User: A loop methionine, followed by three glycines, marks this site on the bacterial RNase III regulator YmdB.

The target sequence is: MPFSVVHHDITDMQVDAIVNAANTDLLMGGGVCGAIFRAAGASRMQEACDRLSPIRTGEAVITPGFDLPARYVIHTAGPLWRGGDHNEEALLRSCYRSCLAIASVHGCTSMAFPLISAGIYGYPRAEALDVAEDEIRYWLKENDSTMDVKLALWP

The starting 69-residue minibinder is: NEYVRKRIAELRPLAAAADTVDEIYETAEQADELLAYVKFHADEMDPEEFREFKSQIKGLIRALVAKLP

Predicted structure:
Amino acid sequence: MPFSVVHHDITDMQVDAIVNAANTDLLMGGGVCGAIFRAAGASRMQEACDRLSPIRTGEAVITPGFDLPARYVIHTAGPLWRGGDHNEEALLRSCYRSCLAIASVHGCTSMAFPLISAGIYGYPRAEALDVAEDEIRYWLKENDSTMDVKLALWP
Amino acid sequence: NEYVRKRIAELRPLAAAADTVDEIYETAEQADELLAYVKFHADEMDPEEFREFKSQIKGLIRALVAKLP
Repeated sequence: MPFSVVHHDITDMQVDAIVNAANTDLLMGGGVCGAIFRAAGASRMQEACDRLSPIRTGEAVITPGFDLPARYVIHTAGPLWRGGDHNEEALLRSCYRSCLAIASVHGCTSMAFPLISAGIYGYPRAEALDVAEDEIRYWLKENDSTMDVKLALWP
Repeated sequence: NEYVRKRIAELRPLAAAADTVDEIYETAEQADELLAYVKFHADEMDPEEFREFKSQIKGLIRALVAKLP
């Protein structure tokens, strides 16, 4: 099965691409974003992000991984949770699709996602998990992909 | 809006004084949280005030990043 859930620090994963739960300004933040910037080299990552900023919610862009084991970081801006009636699910699904498509175009054979929008952005964790698994499995099937995709939850 | 002004005023000296890597990342996390708050409440703000708050918070984050290799 090319999809699995793991409890691992995403910044240590030896995969082709890891996904950053970014803000729309692609600025260094807290949580997973802060950890990724710190591990990559914050200045170099911020410079790369500045050339791509801003992005819209549901969009994704790619940078090098710099000092990360991963070759690339794919930055995506998940929705802020407003109760579920502001298109949040569709925007969250767009994040997963966009990241998967970009990874595929760049020849990635493995990648890892954090649980997008479930932290400070407030997306209910159980629902965010369902969306992630459902959208990733759907995309892999529809594209006949053998890419190894992991959902990395904090250990 | 008074909450955001107060938080920016509190964060600015913390950003200026942040010296250790841990202090820099902790302050950046607080600034990021405030930026998310401002974006969440965007419809409740005057558009010029919203842009000004974003600009000030982004400036704090950029100053913190500049302290890192």

How do they meet?

Expert: The binder's second helix lies along the target's glycine-rich loop, while its third helix and tail cover target Leu27 and Met28. All structures and binding verdicts here come from computation, not experiment.

User: Binder Lys58, in helix 3, touches target Leu27 and forms a salt bridge with Asp25. What does Lys58→His do?

Expert: This candidate is a better predicted binder and becomes the working design. Histidine rests against both target residues and hydrogen-bonds to Asp25, so a compact polar ring may fit better than a flexible chain.

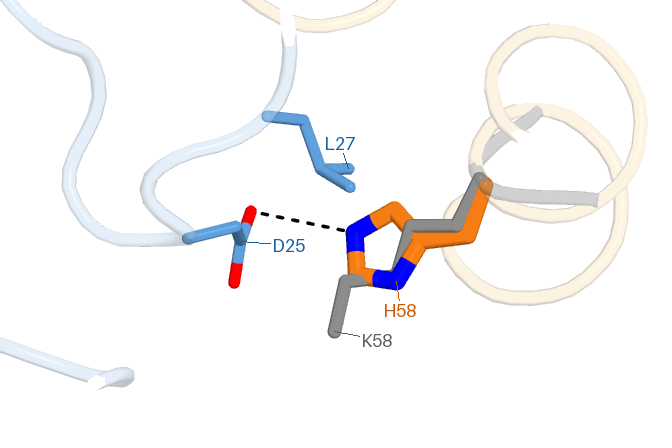
Lys58→His beside target Asp25 and Leu27, with the old side chain gray, the new orange and target residues blue. In every panel, a dashed line is a polar contact in that particular model; the text counts only contacts that most of the models share.

User: Binder Leu35 grazes target Asp25, and Ile61 rests on target Leu27. What about Leu35→His with Ile61→Arg?

Expert: The pair is predicted to be strongly deleterious. Arg61 still meets Leu27, but His35 finds no steady partner, and binder Lys39 loses target Thr24 and Asp25. Polar replacements may unsettle these hydrophobic positions.

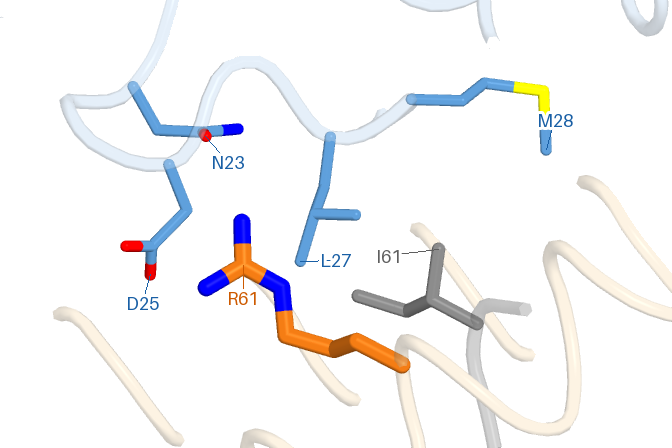
Ile61→Arg near target Leu27 and Met28.

User: Binder Arg62 lies against target Leu27 and pairs with Asp50. And Arg62→Gln?

Expert: That makes a much poorer predicted binder. Glutamine only skims both partners, and binder His58 loses target Asp25. The Asp50 link probably steadies helix 3.

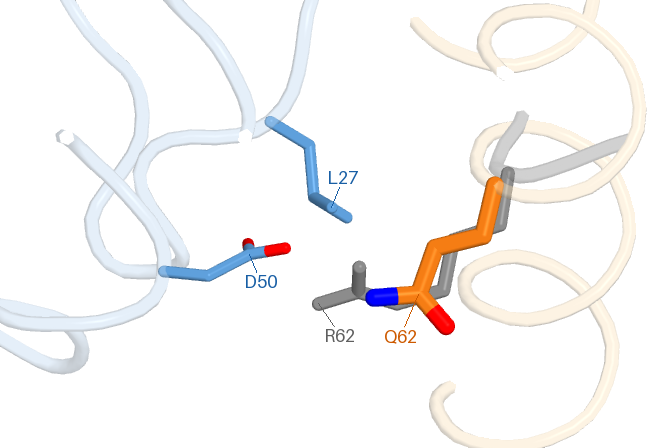
Arg62→Gln with target Leu27 and Asp50.

User: Binder Leu35 brushes target Asp25, Lys39 bonds to target Thr24, Asp25 and Arg82, and Phe40 meets Arg82. How do Leu35→Val, Lys39→Arg and Phe40→Glu fare?

Expert: Together they are predicted to be highly deleterious. Val35 and Arg39 make only glancing contacts. Glu40 gains a salt bridge to Arg82, apparently too little compensation.

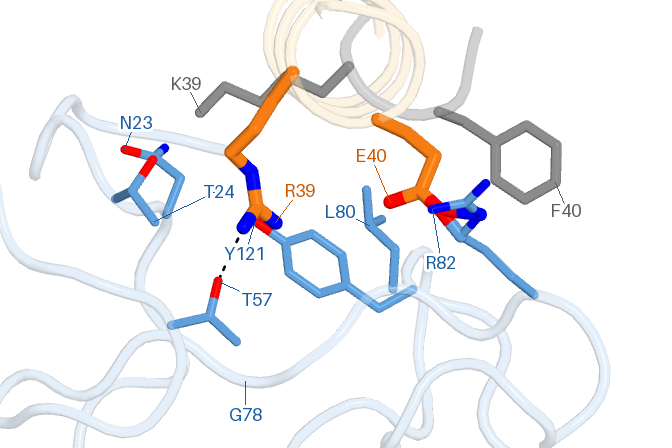
Lys39→Arg and Phe40→Glu near target Thr24, Leu80 and Arg82.

User: What if Arg62→Val replaces the binder's contact with target Leu27 and Asp50?

Expert: The candidate is a far poorer predicted binder. Valine hardly reaches Leu27 and cannot bond to Asp50. Binder His58 and Pro69 also lose hydrogen bonds, suggesting wider loosening.

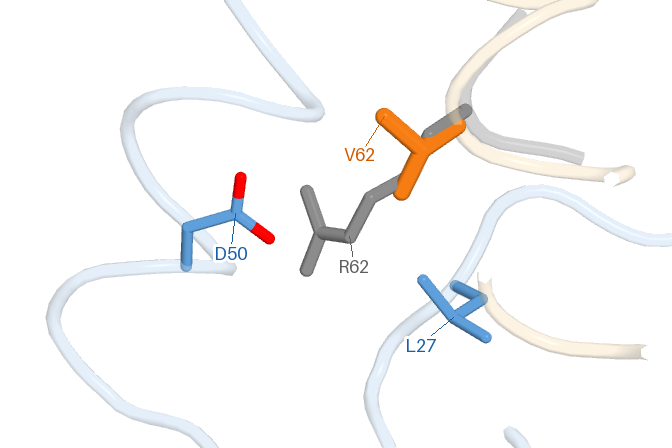
Arg62→Val with target Leu27 and Asp50.

User: In the working design, Tyr25 skims target Gly34, Phe40 meets target Arg82, and Arg62 pairs with target Asp50. What of Tyr25→Glu, Phe40→His and Arg62→Glu?

Expert: They are predicted to be severely deleterious, and no reliable binding arrangement emerges. Repulsion between Glu62 and Asp50 is plausible, though not isolated here.

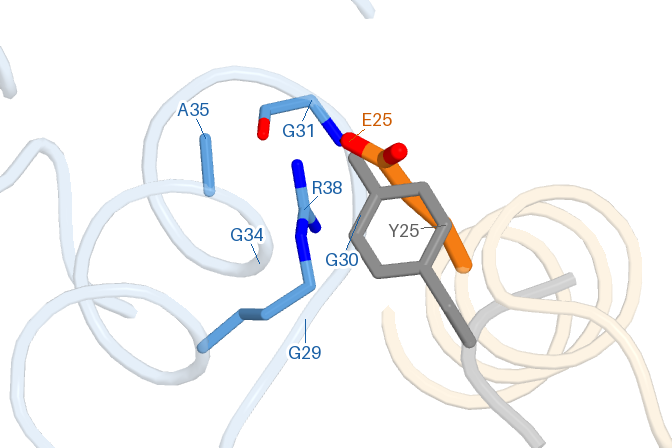
Tyr25→Glu near target Gly34 and Arg38.

User: Take Tyr25→His, beside target Gly34, with Val65→Ser, where valine contacts target Met28 and Gln46.

Expert: A much poorer predicted binder results. His25 settles against target Gly34 and Arg38, but Ser65 keeps only Met28. Losing valine's nonpolar surface may outweigh that gain.

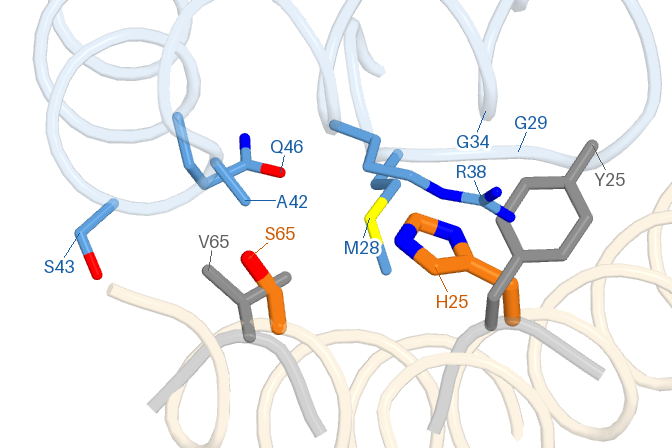
Tyr25→His and Val65→Ser with target Met28, Gly34, Arg38 and Gln46.

User: Binder Ala28 lightly touches target Met28, while Leu35 and Lys54 graze target Asp25. What follows from Ala28→Trp, Leu35→His and Lys54→Tyr?

Expert: The set is predicted to be strongly deleterious. Trp28 covers target Met28 and Gly29, Tyr54 hydrogen-bonds to Asp25, and His35 makes faint contacts. However, binder Asp22, Glu29 and Glu33 lose their partners, so the added bulk may displace helix 2.

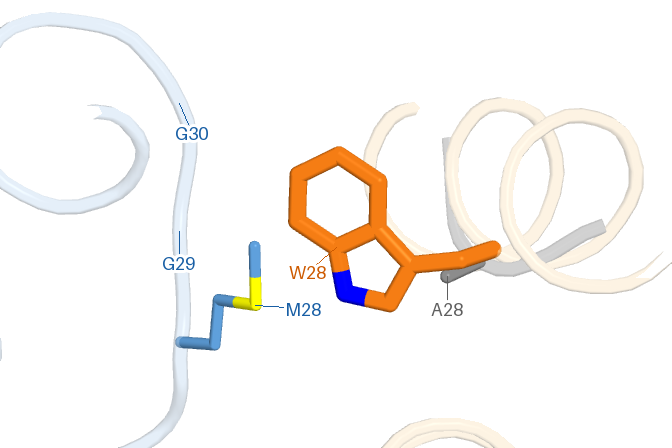
Ala28→Trp by target Met28 and Gly29, with the old binder laid onto the new pose.

User: The binder's terminal Pro69 hydrogen-bonds through its backbone to target Ser43. And Pro69→Val?

Expert: It is a poorer predicted binder. Valine merely brushes Ser43; proline's ring probably holds the tail in shape for bonding.

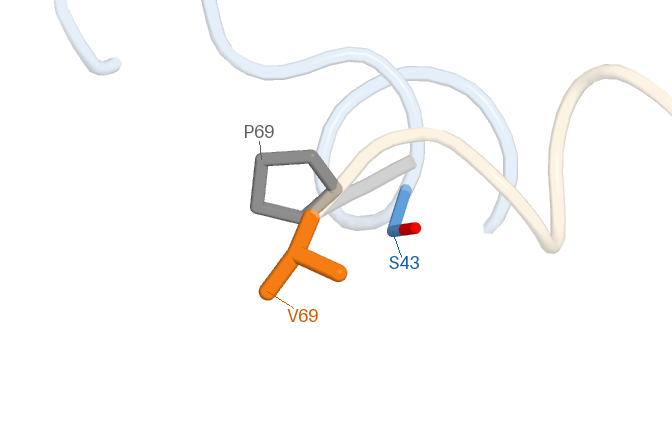
Pro69→Val beside target Ser43.

User: Binder Asp22 pairs with target Arg38, Asp32 meets target Gly29 and Gly30, and Lys54 skims target Asp25. How about Asp22→Gln, Asp32→Glu and Lys54→Glu?

Expert: These changes are predicted to be very deleterious. Glu32 adds contacts with target Asn23 and Ile120, but Gln22 loses the salt bridge and Glu54 sits near the similarly negative Asp25. Worse charge matching is the likely cost.

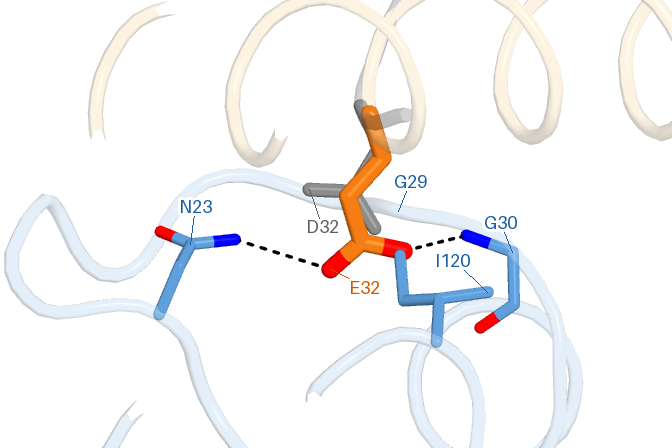
Asp32→Glu among target Asn23, Gly29, Gly30 and Ile120.

User: Binder Tyr25, Glu29 and Phe40 border target Gly34, Gly30 and Arg82, respectively. What do Tyr25→Ile, Glu29→Lys and Phe40→Leu give?

Expert: They give a poorer predicted binder. Ile25 reaches target Arg38, Lys29 keeps Gly30, and Leu40 touches target Leu80 and Arg82. Binder Asp22 loses its salt bridge and Pro69 a backbone bond, which may explain the decline.

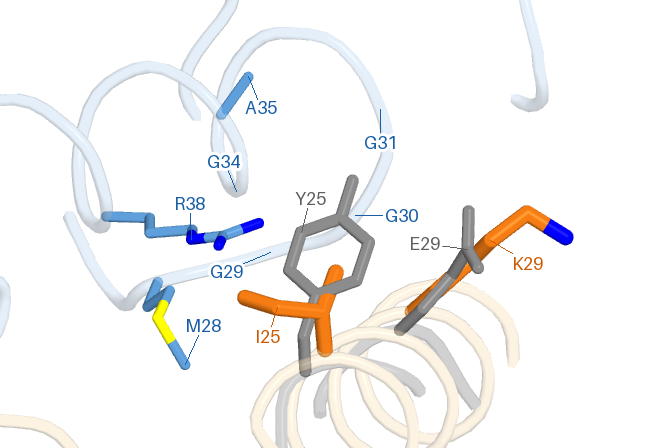
Tyr25→Ile and Glu29→Lys near target Gly30, Gly34 and Arg38.

User: Binder His58 bonds to target Asp25, and Leu68 covers target Met28 and Ala42. What happens with His58→Leu and Leu68→Glu?

Expert: The effect is predicted to be heavily deleterious. Leu58 keeps the packing without the hydrogen bond, Glu68 leaves Met28, and binder Ile61 loses target Leu27. Either change could be responsible.

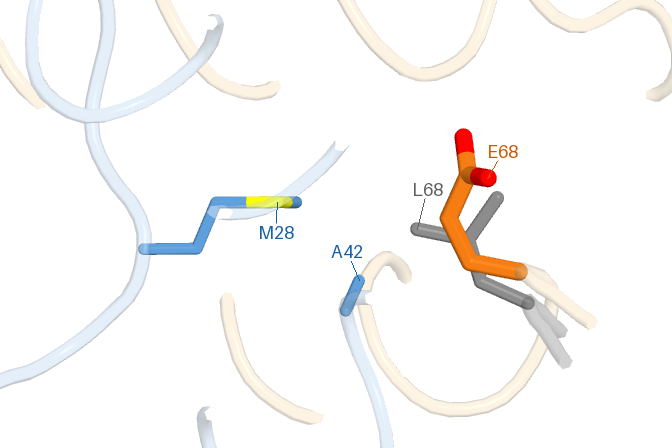
Leu68→Glu with target Met28 and Ala42.

User: Consider His58→Tyr, at target Asp25 and Leu27, with Val65→Tyr, at target Met28 and Gln46.

Expert: This is a far poorer predicted binder, whose placement on the target is uncertain. Two large rings may overcrowd this face of helix 3.

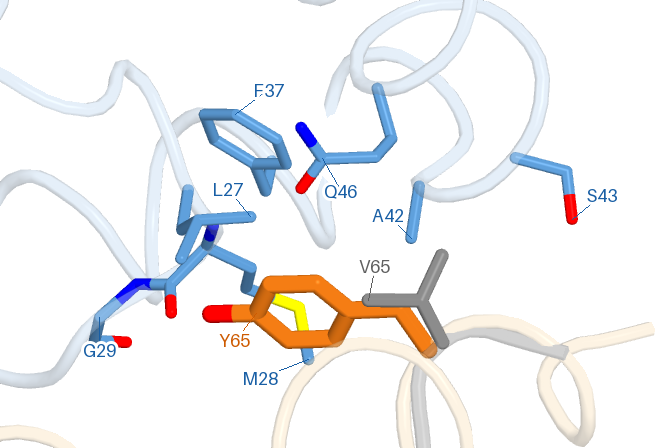
Val65→Tyr near target Met28 and Gln46, with the variant laid onto the earlier design's pose.

User: Binder Asp22 pairs with target Arg38, and Glu33 leans on target Ile120. And Asp22→Leu with Glu33→Met?

Expert: They are predicted to be severely deleterious, leaving no dependable picture of the complex. Leucine cannot form the salt bridge, which may contribute.

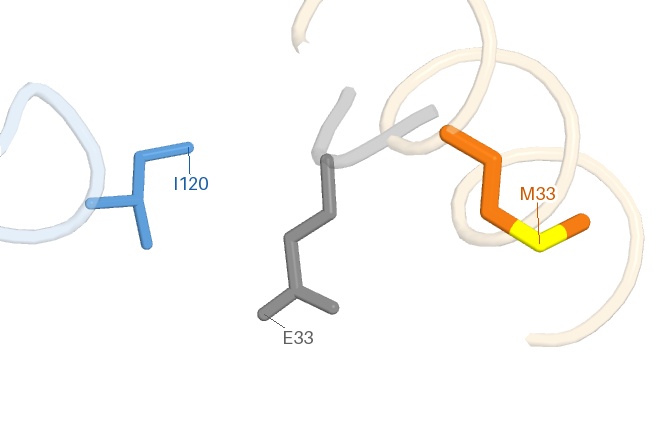
Glu33→Met by target Ile120, with the variant laid onto the earlier design's pose.

User: What about Lys39→Gln alone, given that lysine bonds to target Thr24, Asp25 and Arg82?

Expert: It is predicted to be roughly neutral, and the working design stays. Glutamine retains only light contacts, so lysine's bonds seem dispensable.

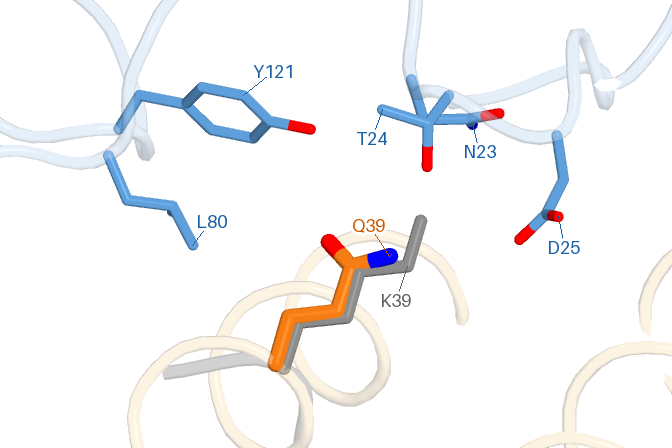
Lys39→Gln near target Thr24, Asp25 and Tyr121.

User: Binder Thr27 has no steady partner, Lys39 makes those same bonds, and Arg62 meets target Leu27 and Asp50. How do Thr27→Val, Lys39→His and Arg62→His fare?

Expert: The combination is predicted to be beneficial, and all three carry forward. Val27 stays off the target, His39 keeps the backbone bond to target Arg82, and His62 touches and hydrogen-bonds to Asp50. Binder Leu35 and Val65 gain packing. Preserving the Asp50 link may set histidine apart from glutamine and valine, though no single change can be credited.

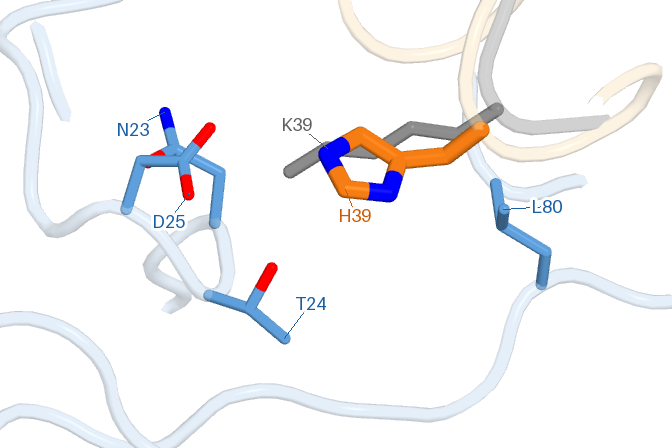
Lys39→His near target Thr24, Asp25 and Leu80.

User: Binder Asp32 hydrogen-bonds to target Asn23 and the Gly30 backbone, while Val65 contacts target Met28, Ser43 and Gln46. What of Asp32→Asn with Val65→Leu?

Expert: That candidate is a much poorer predicted binder. Asn32 loses the Gly30 bond, Leu65 trades Ser43 for target Ala42, and binder His62 leaves target Asp50. Lost charge, extra bulk or both may be the cause.

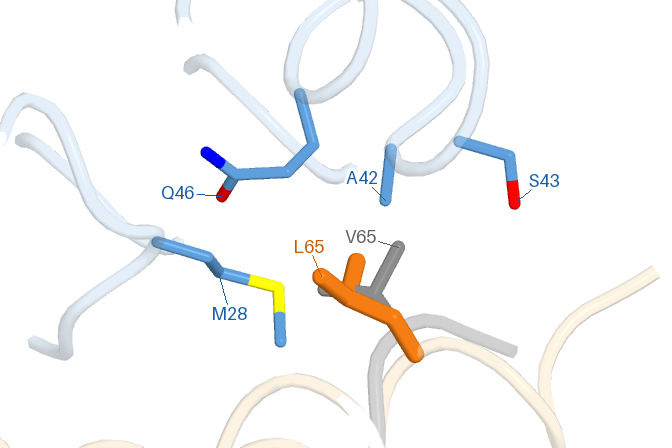
Val65→Leu among target Met28, Ala42, Ser43 and Gln46.

User: Neither Glu23 nor Ile24 of the binder steadily contacts the target. What do Glu23→Ala and Ile24→Pro do?

Expert: They are predicted to be beneficial and join the working design. Ala23 has no partner, Pro24 grazes target Met28, and binder Pro69 gains a backbone bond to target Ala42. These contacts explain little; proline may reshape the start of helix 2.

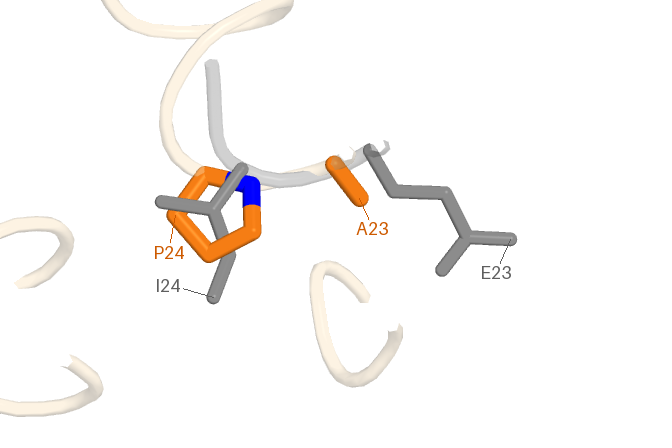
Glu23→Ala and Ile24→Pro, with no target residue close enough to draw.

User: Which design comes out best overall?

Expert: The one carrying Glu23→Ala, Ile24→Pro, Thr27→Val, Lys39→His, Lys58→His and Arg62→His. It is a far better predicted binder than the start, with a confidently modelled interface.

Its sequence is: NEYVRKRIAELRPLAAAADTVDAPYEVAEQADELLAYVHFHADEMDPEEFREFKSQIHGLIHALVAKLP

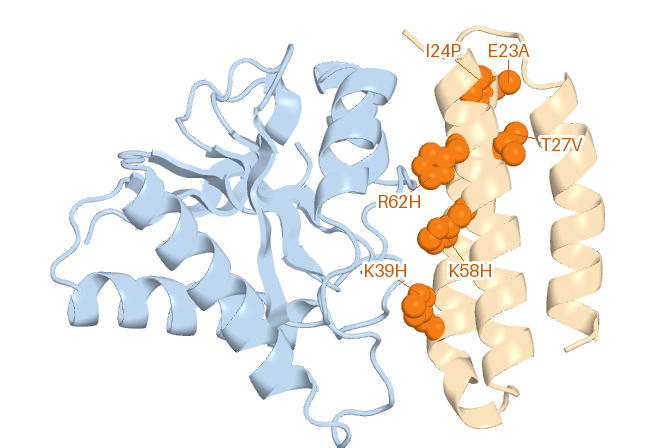
The final complex, with the target pale blue, the binder pale orange and side chains that differ from the start as orange spheres.

User: What does this target want from a binder?

Expert: The predictions favor polar partners for two target aspartates: binder His58 at Asp25, supported by His39 and Lys54, and histidine or arginine at binder position 62 for Asp50. Over target Leu27 and Met28, they favor the moderately sized hydrophobic side chains of binder Ile61, Val65 and Leu68, with Pro69 presenting its backbone to target Ala42 and Ser43.

On helix 2, they favor Asp22 facing target Arg38, Asp32 bonding to the target's glycine-rich loop, and Phe40 against target Leu80 and Arg82, while position 39 is more forgiving.

They disfavor losing the Asp50 link or the terminal proline. Less certainly, since those changes come in groups, they also disfavor acids facing the target's aspartates, polar replacements in the hydrophobic patch, and large rings crowding target Met28.